# Designing a Minibinder Against IbaG: Mutations in Sequence

The target is IbaG, an acid stress protein from Enterobacterales.

Target sequence: MENHEIQTVLMNALSLQEAHVSGDGSHFQVIAVGEVFDGMSRVKKQQAVYGPLAEYIADNRIHALSIKAYTPQEWARDRKLNGF

Starting binder, a 74-residue minibinder: SLSEFERVMRVAIKAPSSPEELDEMLEDWAREYREEYRRRGGREEISVDELVESMRRALGLSDEEVRRLKRRLQ

Predicted starting complex, target first:
Amino acid sequence: MENHEIQTVLMNALSLQEAHVSGDGSHFQVIAVGEVFDGMSRVKKQQAVYGPLAEYIADNRIHALSIKAYTPQEWARDRKLNGF
Amino acid sequence: SLSEFERVMRVAIKAPSSPEELDEMLEDWAREYREEYRRRGGREEISVDELVESMRRALGLSDEEVRRLKRRLQ
């Protein structure tokens, strides 16, 4: 699966403000920024991101996935730490 | 639901970049699972051992991962 395909799926499913996807076609890293995450625990944010991708993981189109999920407010604080 | 929670967690445990990251993730999940169990009208009766053994079966955890998780929850 390609990085931009993952980005498109997440942007659409969660109405994200931003999504940044890197990876080698098997192991992916995702930064997701969305108002949807407001009030969510870290675990619930992960659940929200993994949900739309579950079938791709079950089909081995995604082998491993690392997630950082932020509200826009959290992202404004932390973006430089992630190189943005 | 619990089955959606487990499905997502089985996927998420493949992602950690270090053993420490995995341990933190498992601890967070265990604590949230206990809280969900309480909210559904359960009492605080699920033991650490019972909880961790349920997670071992659901997620395929190694003996070492189980031992570290139990230590963190105590």

Every structure and every change in binding described here was computed; nothing was measured in a laboratory.

## Round 1: R7M/D28N

R7, on the binder's helix 1, had no steady contact with the target. D28, on helix 2, formed a salt bridge with the target's R42. R7M put a flexible nonpolar side chain at the first position, and D28N replaced a charged side chain with a neutral one of similar size.

Predicted affinity was lower, so the starting design remained the template. The model gave no dependable placement for the variant. Losing the charge that paired with R42 is a likely contributor, though R7M was changed alongside it.

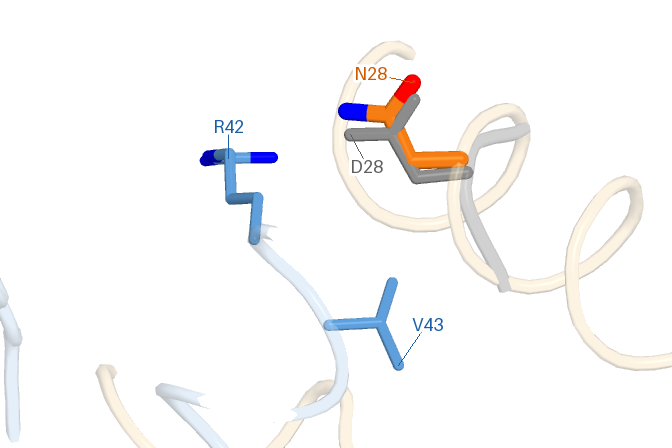
Close-up of D28N near the target's R42 and V43, with the old side chain gray, the new one orange and the target's residues blue; the variant is laid onto the earlier design's pose. Here and below, any dashes link polar atoms that lie close in one sampled model; the description keeps to bonds found in a majority of the models.

## Round 2: V11T/E21H

V11, on helix 1, packed against the target's I57. E21, at the start of helix 2, made only marginal contact with S66. The mutations brought in threonine, close to valine in size but partly polar, and histidine in place of an acid.

Predicted affinity was far higher, and both mutations entered the template. T11 kept I57 and added A54, while H21 packed against S66. The binder's unchanged A15 also gained packing on I57 and A64. Threonine probably suited the site because it kept valine's bulk, but the two mutations were not separated.

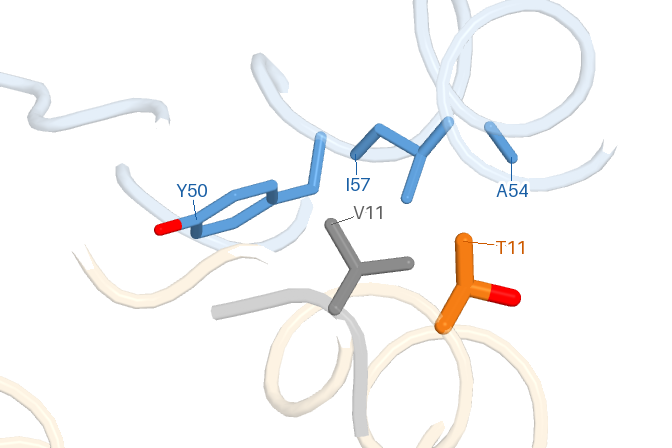
Close-up of V11T beside the target's Y50, A54 and I57.

## Round 3: H21T/R68K

The new H21 was packing on the target's S66, and R68, on helix 4, touched nothing on the target steadily. H21T shortened the side chain; R68K exchanged one positive charge for another.

Predicted affinity was far lower, and the template kept H21 and R68. The complex could no longer be modelled with confidence. Threonine may have been too short to replace histidine's contact, although R68K cannot be excluded as a cause.

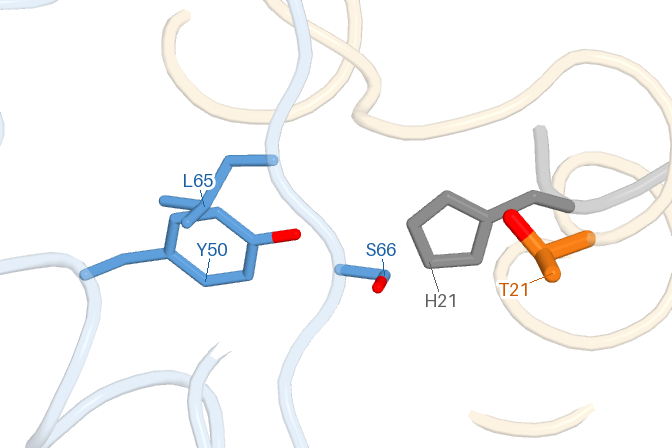
Close-up of H21T near the target's Y50, L65 and S66, laid onto the earlier design's pose.

## Round 4: V8Q/S17P

V8, on helix 1, packed on the target's Q47 and Y50. S17, in the loop after that helix, lay at the edge of A64, L65 and S66. One mutation introduced a longer polar side chain, the other a rigid proline.

Predicted affinity was higher, and both changes were carried forward. Q8 held on to Q47 but not Y50, which was now packed by the binder's W29 and hydrogen-bonded by A15's backbone. P16 formed a backbone-to-backbone hydrogen bond with L65, while H21 lost its packing on S66. A stiffer loop may have helped, but V8Q could also have contributed.

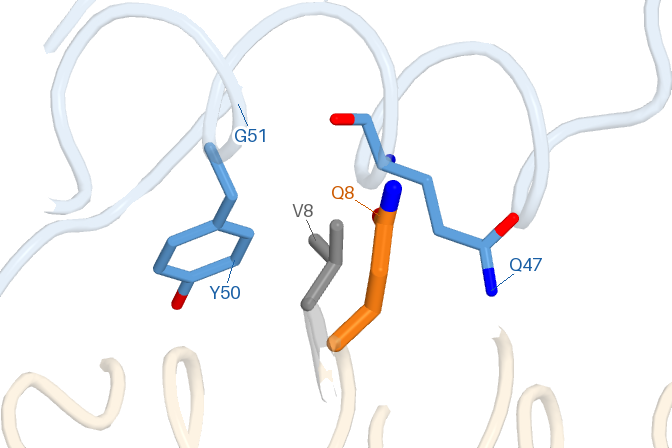
Close-up of V8Q with the target's Q47, Y50 and G51.

## Round 5: P17L/D28Y

P17 lightly touched the target's Y50, L65 and S66, and D28 still held its salt bridge with R42. P17L placed a flexible nonpolar side chain in the loop; D28Y put a bulky, neutral aromatic opposite the arginine.

Predicted affinity was far lower, leaving the template unchanged. No reliable arrangement emerged from the model. Tyrosine cannot supply the negative charge that paired with R42, but the loop mutation clouds the assignment.

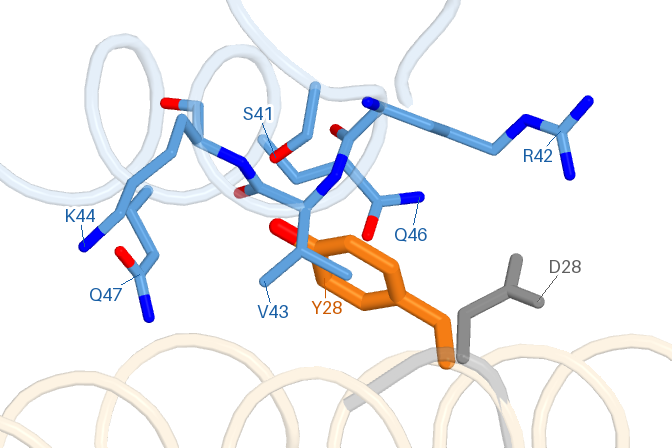
Close-up of D28Y among the target's S41, R42, V43, K44, Q46 and Q47, laid onto the earlier design's pose.

## Round 6: P16A/R40A/S54A

P16, in the loop, shared a backbone hydrogen bond with the target's L65. R40, on helix 2, and S54, on helix 3, had no steady target contacts. All three became alanine.

Predicted affinity was lower, and none of the mutations was kept. The bonds from P16 to L65 and from A15's backbone to Y50 disappeared. In exchange, the binder's K14 packed on I57 and A58 and hydrogen-bonded to N60. The lost backbone bonds may have outweighed these gains.

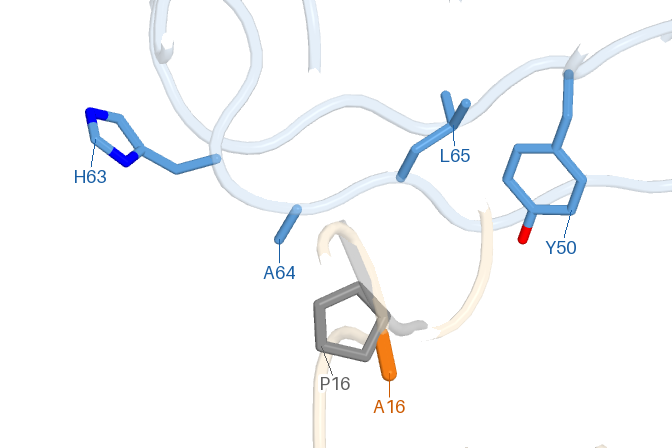
Close-up of P16A around the target's Y50, H63, A64 and L65.

## Round 7: F5M/P17V

F5, on helix 1, packed its aromatic ring on the target's V43 and Q47. P17 remained at the edge of Y50, L65 and S66. F5M substituted a flexible chain for the ring, and P17V removed the loop's proline.

Predicted affinity was far lower, so F5 and P17 stayed in the template. The binder's position on the target became uncertain. Loss of proline's rigidity is one possible reason; loss of the aromatic ring is another.

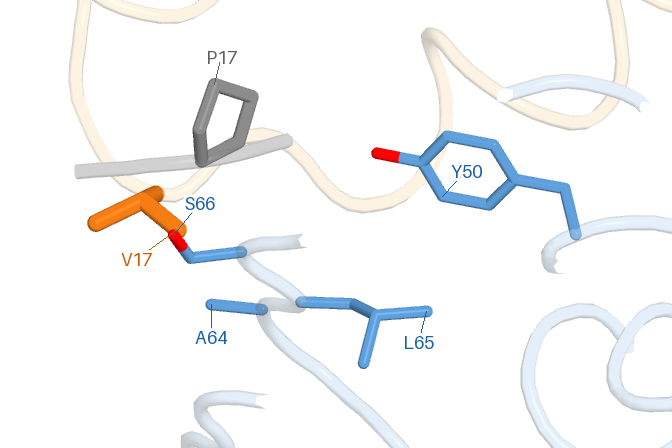
Close-up of P17V near the target's Y50, A64, L65 and S66.

## Round 8: S3E/P16A/D23M

S3, on helix 1, and D23, on helix 2, had no steady target contact, while P16 held its backbone bond with L65. The mutations added an acid at 3, alanine at 16 and a nonpolar side chain at 23.

Predicted affinity was lower, and the template did not change. K14 again reached I57, A58 and N60, while the backbone bonds from P16 and A15 were lost. F5 also lost its packing on V43 and Q47. That wider loss of contact may account for the result, but no single mutation can be blamed.

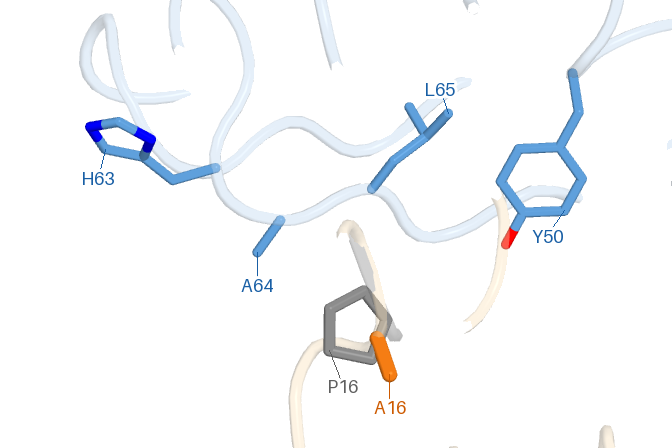
Close-up of P16A beside the target's Y50, H63, A64 and L65.

## Round 9: E6L/I13K/P16A

E6 and I13, both on helix 1, had no steady target contacts. P16 was bonded through its backbone to L65. E6L replaced a charge with a nonpolar side chain, I13K did the reverse, and P16A came along with them.

Predicted affinity was higher, and all three mutations joined the template. The contact changes matched those of the previous round: K14 gained I57, A58 and N60, while F5's packing and the P16 and A15 backbone bonds were lost. Contacts therefore do not explain the improvement. E6L and I13K may have acted within the binder itself, but that remains a guess.

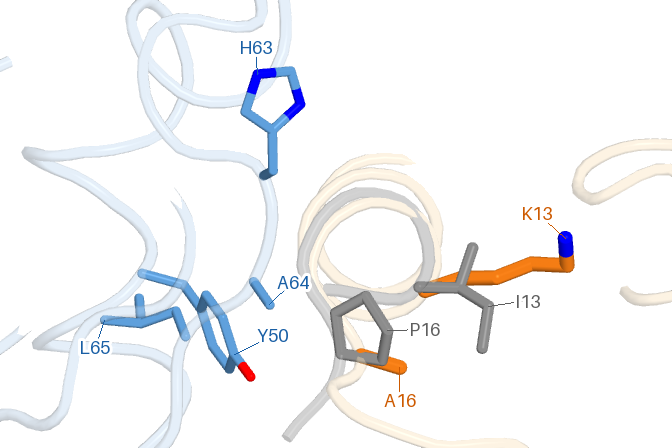
Close-up of P16A and I13K with the target's Y50, H63, A64 and L65.

## Round 10: Q8M/A15M

Q8 packed on the target's Q47. A15, near the end of helix 1, packed on I57 and shared a backbone-to-backbone hydrogen bond with L65. Both residues became methionine.

Predicted affinity was far lower, and the template kept Q8 and A15. M8 still packed on Q47, and M15 touched more of the target than alanine had: Y50, I57, I62, H63, A64 and L65. Yet T11 lost A54 and K14 lost A58. The larger side chain at 15 may have crowded the site, showing that more contacts need not mean a better prediction.

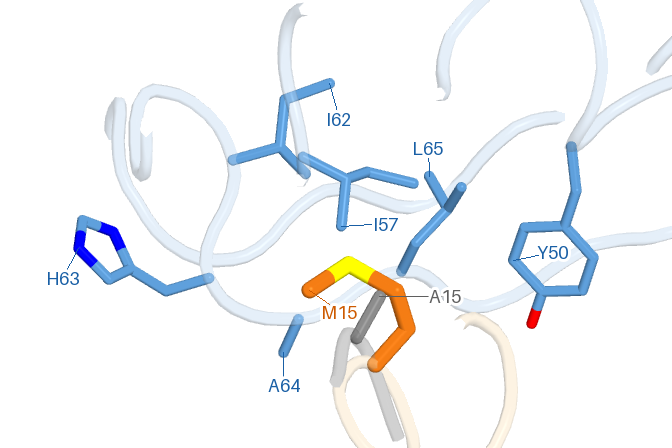
Close-up of A15M among the target's Y50, I57, I62, H63, A64 and L65.

## Round 11: A15S/W29F

A15 had the same contacts with I57 and L65. W29, on helix 2, packed on V43, Q47 and Y50 and hydrogen-bonded to Q46. A15S added a small polar group; W29F kept an aromatic ring but removed tryptophan's polar one.

Predicted affinity was far lower, and neither mutation was adopted. S15 preserved both contacts of A15, whereas F29 only grazed V43 and Q47 and lost Y50 and Q46. E32 gained a salt bridge with K44. The reduced contact at 29 is the likelier cause, though A15S was not tested alone.

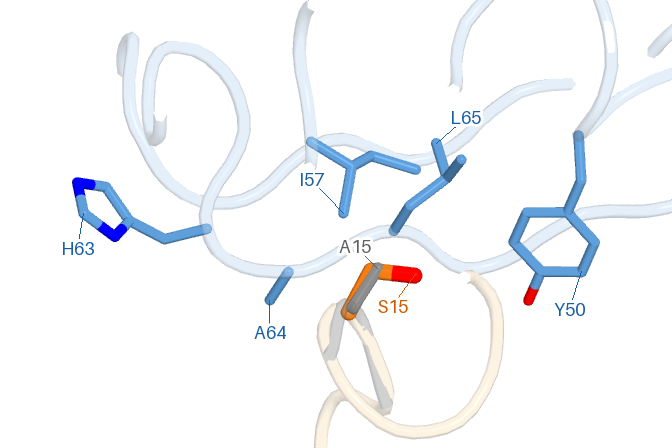
Close-up of A15S near the target's Y50, I57, H63, A64 and L65.

## Round 12: F5L/L22A/D23M

F5 now made only slight contact with the target's Q47. L22 and D23, on helix 2, had no steady target contacts. The mutations gave a smaller nonpolar side chain at 5, a smaller one at 22 and a nonpolar replacement for the acid at 23.

Predicted affinity was higher, and all three entered the template. L5 touched Q47 as lightly as F5 had, and positions 22 and 23 remained without steady contacts. The interface offers no clear explanation.

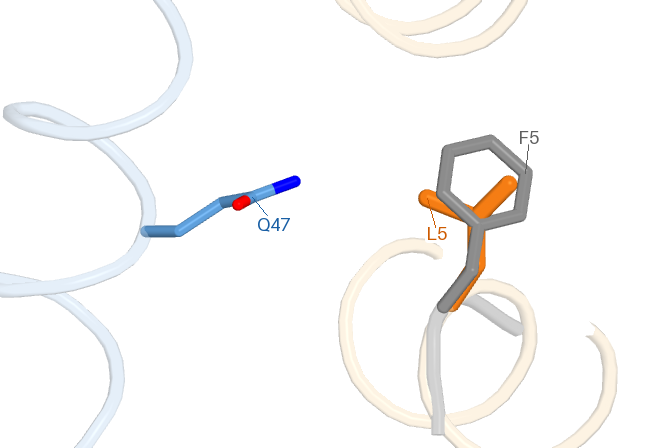
Close-up of F5L beside the target's Q47.

## Round 13: A15D/A16M/E36I

A15 kept its contacts with I57 and L65, A16 lay close to A64, and E36, on helix 2, formed a salt bridge with K44. The mutations put an acid at 15, a larger side chain at 16 and a neutral one at 36.

Predicted affinity was far lower, and the template was retained. The interface could not be modelled dependably. A charge beside nonpolar I57 and the loss of K44's partner are both plausible causes.

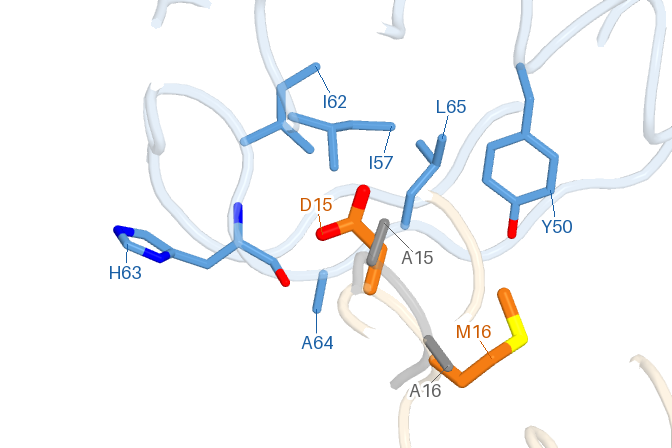
Close-up of A15D and A16M near the target's Y50, I57, I62, H63, A64 and L65, laid onto the earlier design's pose.

## Round 14: A15G/D28W/W29Y

A15 packed on I57 and bonded to L65; D28 paired with R42; W29 packed on V43, Q46, Q47 and Y50 and hydrogen-bonded to Q46. Glycine, tryptophan and tyrosine replaced them.

Predicted affinity was far lower, and no mutation was kept. The model lost any trustworthy pose. D28W removed the charge facing R42, but three altered contact positions prevent a firm assignment.

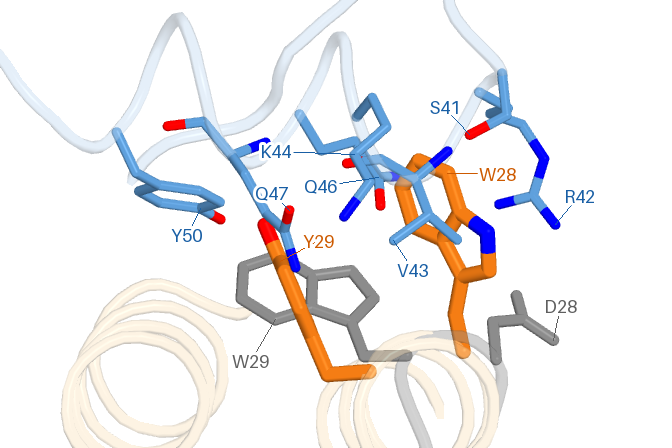
Close-up of W29Y and D28W among the target's S41, R42, V43, K44, Q46, Q47 and Y50, laid onto the earlier design's pose.

## Round 15: L5Q/M25K/E36F

L5 lightly touched Q47, M25, on helix 2, packed on Y50, and E36 paired with K44. The mutations made position 5 polar, position 25 positively charged and position 36 aromatic.

Predicted affinity was far lower, so the template stood. Its binding arrangement was not recovered with confidence. E36F removed the charge opposite K44, a probable but unisolated factor.

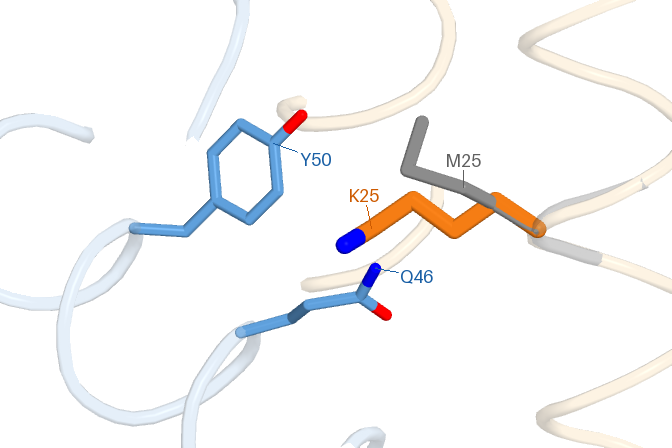
Close-up of M25K near the target's Q46 and Y50, laid onto the earlier design's pose.

## Round 16: L5V/A12E

L5 had its slight contact with Q47, and A12, on helix 1, packed on Y50. L5V was a modest trim; A12E put a larger, charged side chain where a small nonpolar one had been.

Predicted affinity was far lower, and both residues were left as they were. No well-defined complex resulted. Glutamate's size and charge probably fit poorly against Y50, although L5V was also present.

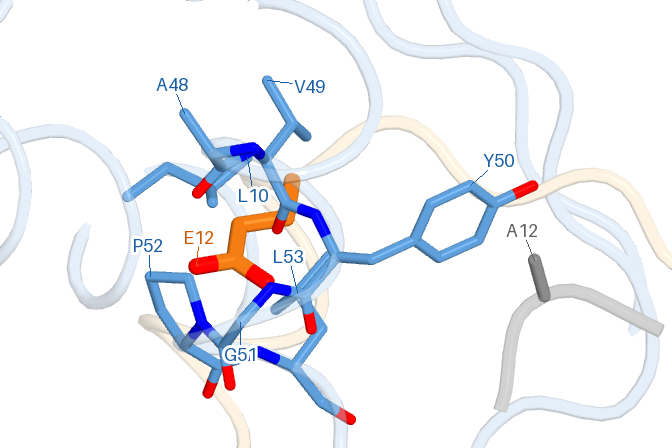
Close-up of A12E around the target's L10, A48, V49, Y50, G51, P52 and L53, laid onto the earlier design's pose.

## Round 17: A12S/E36M

A12 packed on Y50, and E36 held its salt bridge with K44. A12S was a small change that added polarity, while E36M removed the negative charge.

Predicted affinity was far lower, and the template was unchanged. Again the predicted placement was unreliable. Losing the charge that paired with K44 is a reasonable explanation, but A12S may have mattered too.

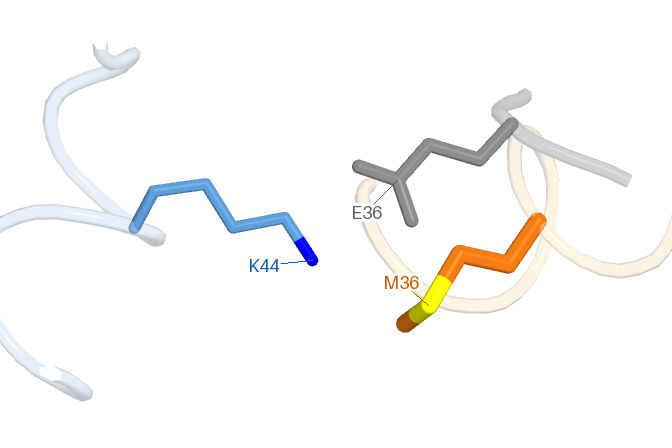
Close-up of E36M beside the target's K44, laid onto the earlier design's pose.

## Round 18: A15L/D28W/E32A

A15 packed on I57 and bonded to L65, D28 paired with R42, and E32, on helix 2, hydrogen-bonded to S41 and packed on V43. The mutations enlarged position 15, put a neutral aromatic at 28 and cut back position 32.

Predicted affinity was far lower, and none was accepted. The model did not settle on a credible interface. Loss of polar and charged partners for S41 and R42 may have contributed, along with the added bulk at 15.

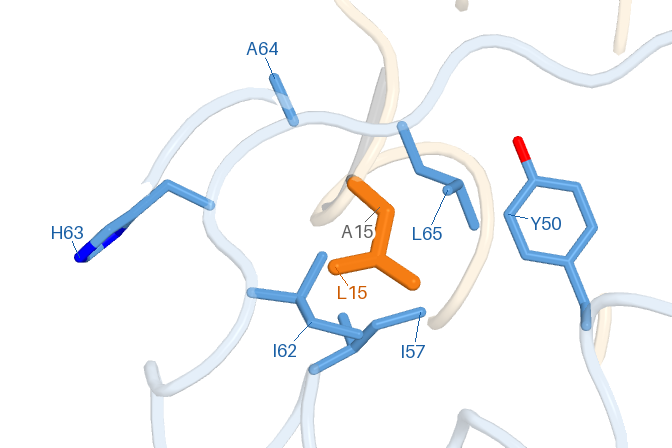
Close-up of A15L near the target's Y50, I57, I62, H63, A64 and L65, laid onto the earlier design's pose.

## The Final Design

The best design was the one from Round 12, with predicted affinity far higher than the starting binder's and a confidently modelled interface.

Final sequence: SLSELLRQMRTAKKAAPSPEHAMEMLEDWAREYREEYRRRGGREEISVDELVESMRRALGLSDEEVRRLKRRLQ

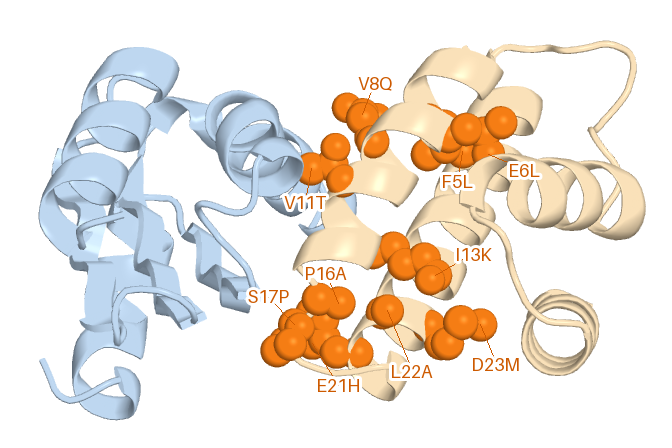
The whole final complex, with the target pale blue, the binder pale orange and the side chains that differ from the start shown as orange spheres.

## What This Target Wants From a Binder

The predictions favor two cooperating helices. On helix 1, small nonpolar residues at 12 and 15 suit the surface around Y50, I57 and L65. Every replacement tried at either position accompanied a large predicted loss, though always with other mutations. Threonine at 11 fits beside Y50, A54 and I57, glutamine at 8 packs on Q47, and lysine at 14 reaches I57, A58 and N60.

On helix 2, the predictions favor acids at 28 and 36, opposite the target's positively charged R42 and K44. No neutral replacement at either position was part of an improved design. They also support tryptophan at 29, which both packs and hydrogen-bonds, glutamate at 32 near S41 and V43, and methionine at 25 against Y50. Evidence for 25 and 32 is thinner, since each was changed only once, in company.

In the loop, proline at 17 looks worth keeping. Alanine at 16 depends on context: it appeared in two weaker designs and one stronger one.

The main things to avoid are neutralizing the acids that face R42 and K44, enlarging or charging positions 12 and 15, and trading away tryptophan at 29. Nor should contacts be counted as a substitute for fit: the larger side chain at 15 touched more of the target in a design predicted to bind far less well.